# Reading a nanobody interface with a DUF4351 protein

The target is a bacterial DUF4351 domain-containing protein, possibly just one domain of it.

Target sequence: MPYLSTIERMAIKRGFEKGRSEGRSEGRSEGQALGQAELLARILRRRFGELPAWAERRLAQATSVQLEGWTDRVLDAATLEAVFD

Starting nanobody: QVQLQESGGGLVQAGGSLRLSCAASAATFDELVFGWYRQAPGKERAAAAAALNPDNTWAADSVKGRFTISRDNAKNTVYLQMNSLKPEDTAVYYCAARLLGSFGNRYWGQGTQVTVSS

Modelled complex:
């Protein structure tokens, strides 16, 4: 699997943090959560390639709590499965 | 391989309600996220509502508070509840499906006409 550069990892982490912060500080609607999930899916495919059906199902049905946990792990997890643990 | 069929459109008076249904014929229904789009006469097709899951939905500012998207995974069906309808809501409404983070392979239904008379 390709690894992300340090600069890419920092930019991605800032994108996740901004999305969460703006949602809370503005009382932002479901649009912020949807954007976080879109970005997470793109990062997963960049790290791990084409996703298996089980991962696509998890993403399509993710709660906000699940997204936050997966986002916390997506850059450092060694395997796809570890992101979703 | 995903086929989408909208239903529930029709003629309704301003202030009325309609519920649109989108039946999906797909073994992969639970891998997809769904949205509703609309195309008014003389305008480009635009997103009206989208859902990630029951807890995370979005609606365009023009319909916020009036339109609610939901899905029933047991029935492979997506719904759009439209309340307080206005003449400007007149459009063909389309159900669309895609994978999160991917916009290249969006699947479209045929559309259903909603006409709101004053």
């Amino acid at each position: 699997m390709p690894y992300l550069s340090t600069i890419e990892r920092m930019a991605i982490k800032r994108g996740f943090e901004k999305g969460r912060s703006e949602g809370r500080s503005e009382g932002r609607s479901e649009g912020q959560a949807l954007g976080q999930a879109e970005l997470l899916a793109r990062i997963l495919r960049r790290r791990f390639g084409e996703l298996p059906a089980w991962a696509e199902r998890r993403l399509a049905q993710a709660t906000s709590v699940q997204l936050e946990g997966w986002t916390d792990r997506v850059l450092d997890a060694a395997t796809l499965e570890a992101v979703f643990d | 391989q995903v086929q989408l069929q909208e239903s529930g459109g029709g003629l309704v008076q301003a202030g009325g309600s309609l519920r649109l249904s989108c039946a999906a014929s797909a073994a992969t229904f639970d891998e997809l996220v769904f949205g509703w789009y609309r195309q008014a006469p003389g305008k480009e097709r635009a997103a009206a509502a989208a859902a990630l899951n029951p807890d995370n939905t979005w609606a365009a500012d023009s319909v916020k508070g009036r339109f609610t998207i939901s899905r029933d995974n047991a029935k492979n069906t997506v719904y759009l509840q439209m309340n307080s309808l206005k003449p400007e809501d007149t459009a063909v409404y389309y159900c669309a499906a895609r994978l999160l983070g991917s916009f290249g392979n969006r699947y479209w239904g045929q559309g259903t006409q909603v006409t709101v008379s004053s």

The site is mostly helical and mixes nonpolar residues, such as target L34 and L59, with charged ones, such as target E38 and R45. Every structure and outcome here is a computed prediction, untested by experiment.

Numbering runs sequentially along each chain, and residues belong to the binder unless marked as the target's. Each round edits the incumbent, the best design so far.

## The CDR1 and CDR2 contacts

E31 rests against target A53 and E56, while S102 grazes target E38 and R45. Is predicted binding weaker or stronger with E31Y+S102K? Weaker. No reliable pose emerges, so contacts cannot explain the loss.

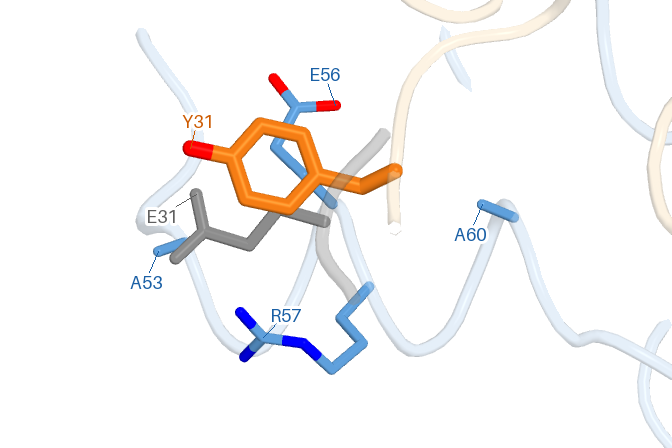
E31Y near target A53, E56, R57 and A60, with the old side chain gray, the new one orange and target residues blue. Dashes in these pictures mark polar contacts in a single prediction; the text goes by what most predictions agree on, which may be fewer bonds.

E31 keeps its starting contacts, D55 skims target T63, N56 skims target A33, S64 and L67, and T57 has no steady partner. Is E31T+D55G+N56L+T57R a predicted gain, loss or neutral change? A gain, and the new incumbent. T31 meets target E56 and R57, and L56 packs against target A33 and L67. Binder R57 forms a salt bridge with target E30 and a backbone hydrogen bond with target G31. Better nonpolar packing and charge pairing probably both help.

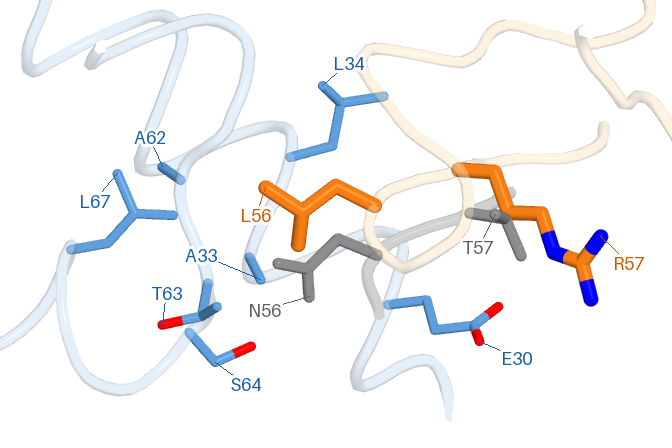
N56L and T57R near target E30, A33, L34 and L67.

## CDR3 and its charged neighbors

F34 has no steady contact, and L99 only brushes target R45 and E56. How does F34M+L99R stack up against the incumbent on predicted binding? Ahead, and both edits stay. M34 makes no steady contact either, but R99 forms salt bridges with target E50 and E56, which plausibly outweigh repulsion from nearby target R45.

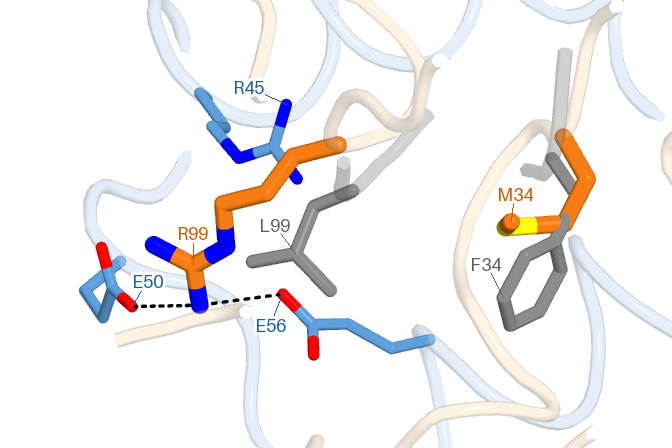
L99R and F34M, with target R45, E50 and E56.

S102 grazes target E38, and F103 lies against target E38 and R42. Is S102D+F103R deleterious to modelled binding? No, it is advantageous and carries forward. D102 only skims target E38 and R45, and R103 packs against the like-charged target R42. These contacts leave the gain unexplained.

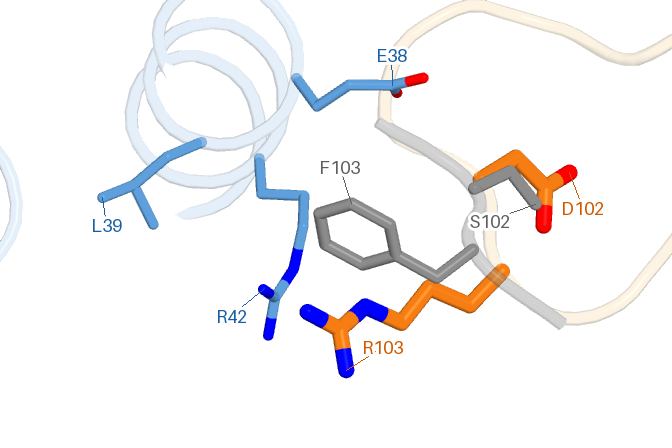
F103R and S102D near target E38, L39 and R42.

L52 touches target A60, and the G101 backbone hydrogen-bonds to target E38. Does L52F+G101V bring about stronger predicted binding? No, it weakens greatly. F52 adds target L34 and L59, and V101 reaches target A41 and R45. However, the backbone bonds from position 101 to target E38 and from L100 to target R45 disappear, suggesting that added bulk displaces the loop.

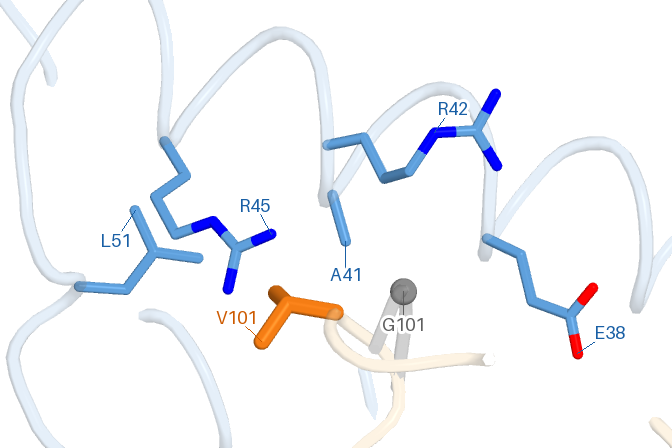
G101V near target E38, A41, R42 and R45.

P54 and G55 skim target E30, binder R57 bonds to target E30 and G31, and G101 bonds to target E38. Is modelled binding weaker or stronger with P54A+G55D+R57T+G101F? Weaker. F101 spreads over target A41, R42, R45 and E56, but the same CDR3 backbone bonds vanish, and T57 gives up the salt bridge. Either loss could be responsible.

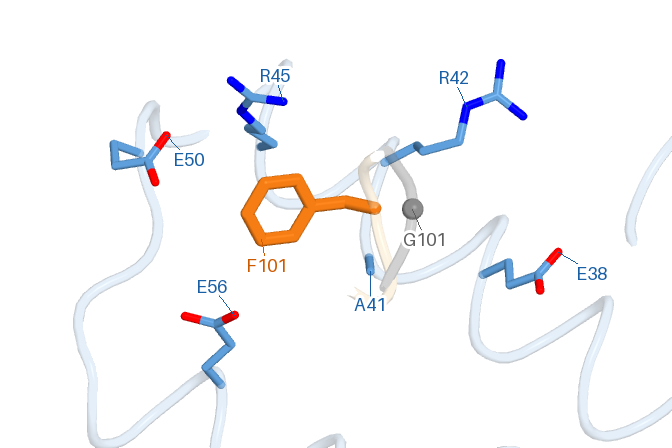
G101F near target E38, A41, R42, R45 and E56.

D30 pairs with target R57, and R99 with target E50 and E56. Does D30Y+R99I count as a predicted gain, loss or neutral change? A loss. Y30 packs against target R57 and A60, while I99 barely reaches target E38 and R45. Nonpolar contact seems a poor substitute for the salt bridges.

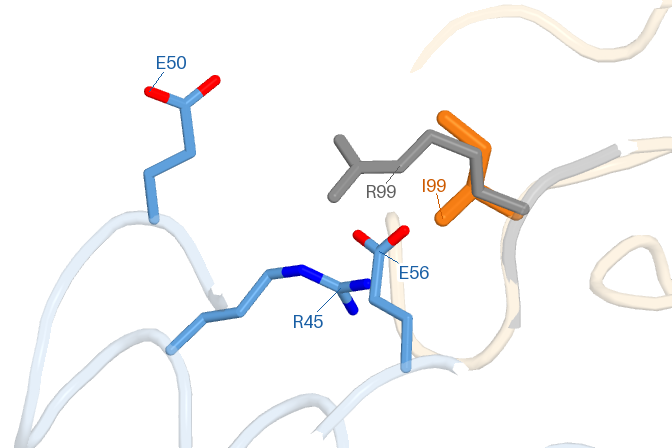
R99I near target R45, E50 and E56.

## Across the CDR2 and CDR3 face

Binder R57, R98 and R99 pair with target E30, E38 and E50/E56 respectively, while R103 leans on target R42. Where does R57L+R98Y+R99Y+R103G stand against the incumbent on computed binding? Far behind. L57 keeps a backbone bond to target G31, the tyrosines hardly engage, and G103 loses contact. Stripping so much charge pairing from the target's glutamates is the likely cost.

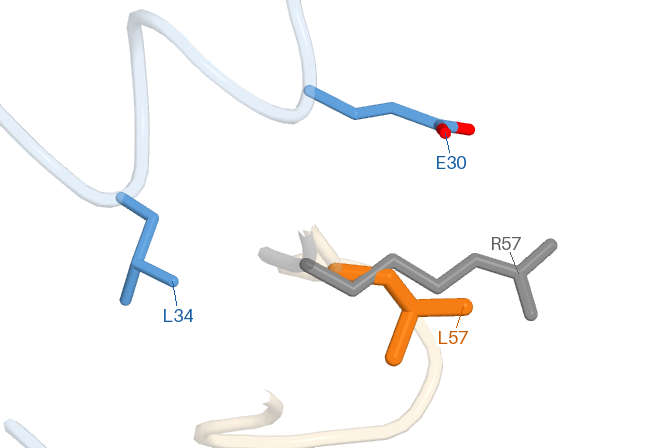
R57L near target E30 and L34.

A50 grazes target L34, and R98 forms a salt bridge with target E38. Is A50I+R98F deleterious to predicted binding? Yes. I50 packs against target L34, but F98 finds no steady partner, and the pose shifts, rearranging the hydrogen bonds of N53. The missing salt bridge may have helped anchor the binder.

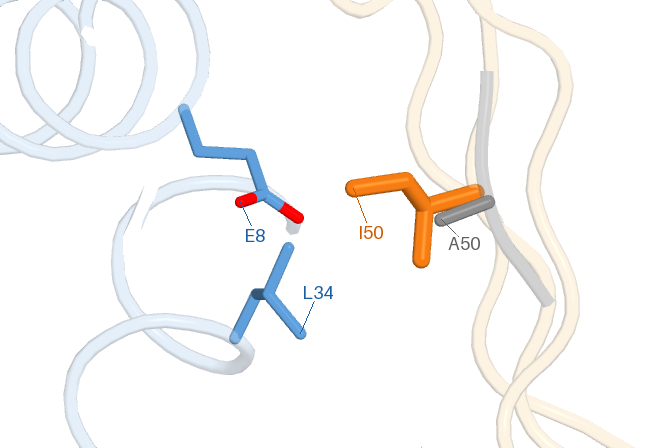
A50I with target E8 and L34, the old binder overlaid on the new pose.

P54 skims target E30, and N105 has no steady contact. Does P54A+N105Y yield stronger modelled binding? Yes, and it becomes the incumbent. Neither position gains a contact. Elsewhere, L52 picks up target L34, G101 gains a backbone bond to target R42, and R99 packs against target R45 while losing its bridge to target E56. The benefit appears indirect.

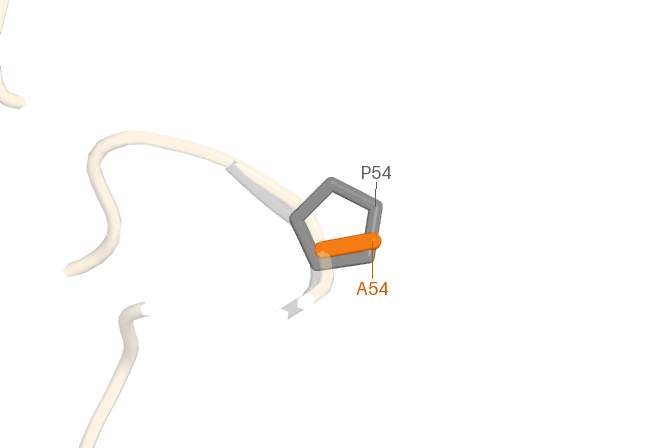
P54A, with no target residue close enough to draw.

V33 brushes target E38, G55 target E30, and D102 target E38 and R42, while R99 pairs with target E50. Is predicted binding weaker or stronger with V33F+G55D+R99P+D102P? Much weaker. No dependable pose results, so any explanation is tentative, but the prolines may distort CDR3 while removing its bridge to target E50.

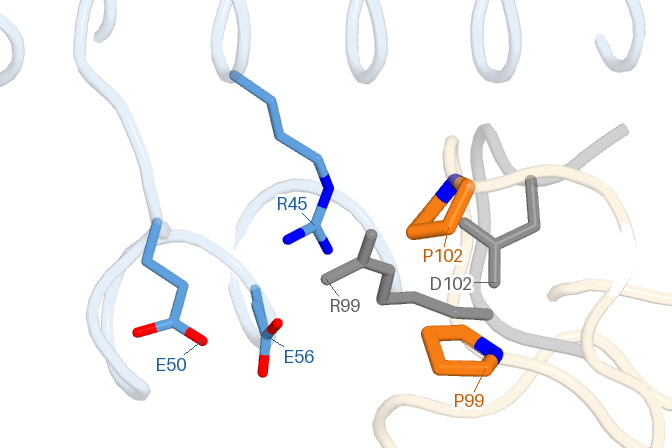
R99P and D102P, with target R45, E50 and E56.

T28 has no steady contact, L56 covers target A33, L34 and L67, binder R57 bonds to target E30 and G31, and D102 skims target E38 and R42. Is T28I+L56N+R57T+D102Y a computed gain, loss or neutral change? A large loss. The pose shifts, N56 keeps only target L34, and T57 merely grazes target A33. Y102 reaches target R45, apparently too little to offset the weakened CDR2 contacts.

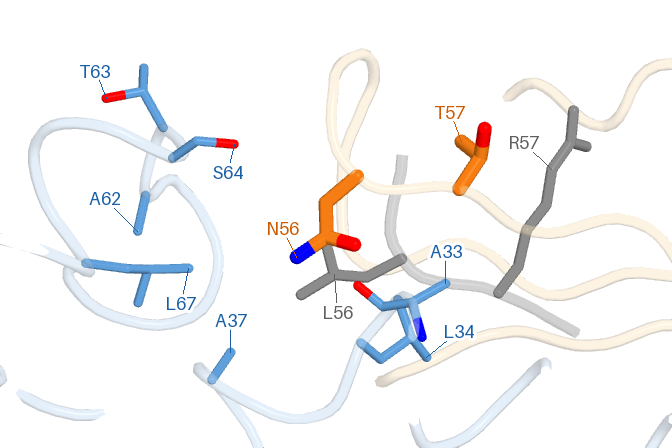
L56N and R57T near target A33, L34, A37 and L67.

## Around target E30 and E38

V33 brushes target E38, and the G101 backbone bonds to target E38 and R42. How does V33Q+G101Y compare with the incumbent on predicted binding? It falls far behind. Q33 meets target L34, and Y101 packs widely and hydrogen-bonds to target E50 and E56. Yet the glycine's bonds go, the pose shifts, and binder R57 loses its salt bridge. Accommodating the ring may pull the binder out of position.

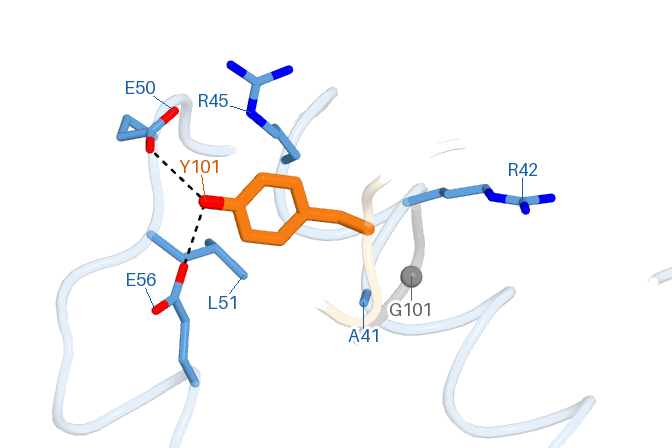
G101Y near target A41, R45, E50 and E56, the old binder overlaid on the new pose.

V33 and G55 lightly touch target E38 and E30 respectively. Is V33A+G55H deleterious to modelled binding? Yes, severely. A33 loses contact and H55 settles against target T63, while T31 leaves target A60 and binder R57 stops packing against target E30. Lightly engaged residues may still position their neighbors.

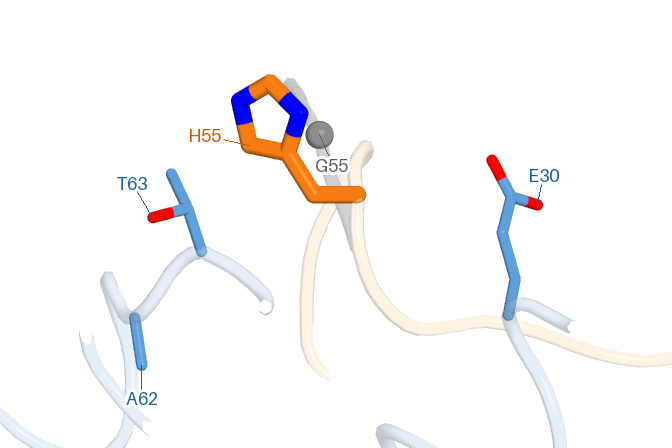
G55H near target E30, A62 and T63.

G55 skims target E30, and G101 bonds to target E38 and R42. Does G55R+G101P bring about stronger predicted binding? No, it drops sharply. R55 meets target T63, P101 meets target A41, R42 and R45, and salt bridges appear elsewhere. But the glycine's bonds and the L100 bond to target R45 are gone. Proline's constrained backbone, which lacks an amide hydrogen, probably fits poorly here.

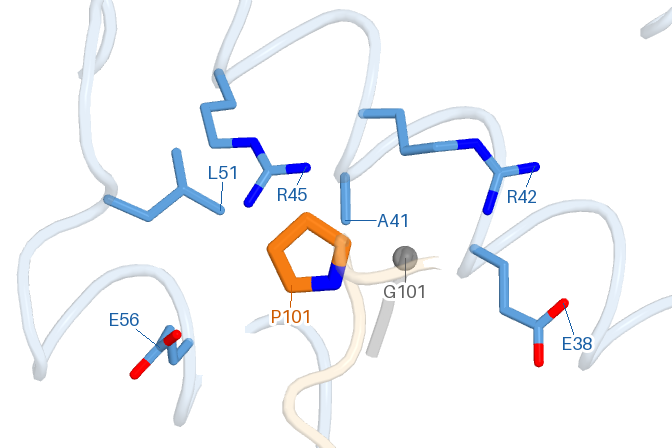
G101P near target E38, A41, R42 and R45.

T31 sits against target E56, R57 and A60, and V33 brushes target E38. Is computed binding weaker or stronger with T31F+V33A? Much weaker. F31 keeps target E56 and R57 but loses target A60, and binder R57 no longer packs against target E30. The earlier tyrosine hints that rings fit badly at 31, but V33A also appeared in another large loss, so the cause remains open.

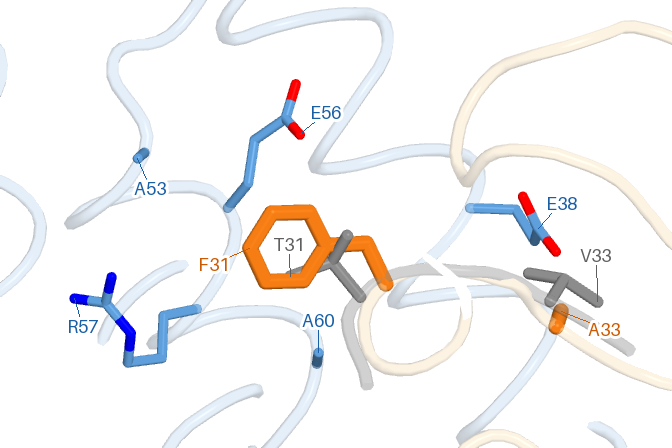
T31F and V33A, with target E38, E56, R57 and A60.

## What this target wants from a binder

The overall best design carries E31T+F34M+P54A+D55G+N56L+T57R+L99R+S102D+F103R+N105Y. It has a confidently modelled interface and is predicted to bind far better than the start.

Final nanobody: QVQLQESGGGLVQAGGSLRLSCAASAATFDTLVMGWYRQAPGKERAAAAAALNAGLRWAADSVKGRFTISRDNAKNTVYLQMNSLKPEDTAVYYCAARRLGDRGYRYWGQGTQVTVSS

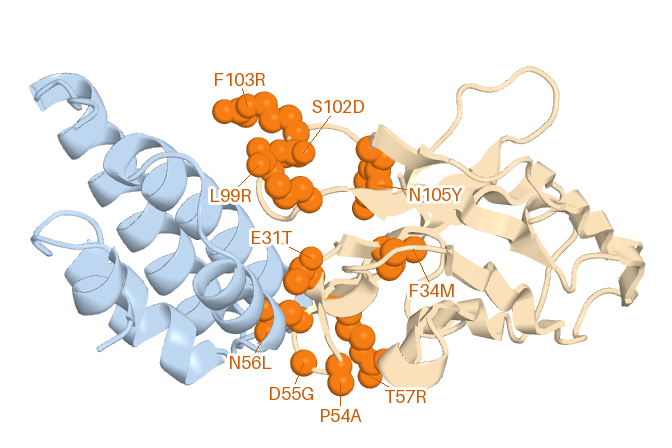
The final complex, with the target pale blue, the binder pale orange and side chains that differ from the start as orange spheres.

The predictions favor arginines at binder positions 57, 98 and 99, facing target E30, E38 and E50. They favor leucines on the nonpolar surface: L52 against target L34 and A60, L56 against target A33, L34 and L67, and L100 against target A37, A41 and L59. A compact T31 sits by target A60, and the polar N53 bonds to the target backbone at A60 and A62. Glycine at 101 appears to let the CDR3 backbone hydrogen-bond to target E38, R42 and R45.

The predictions disfavor replacing G55, G101 or V33, putting an aromatic ring at 31, and trading the salt-bridging arginines for uncharged residues, even when new contacts appear. Since every round combines edits, these preferences are inferences from patterns across rounds.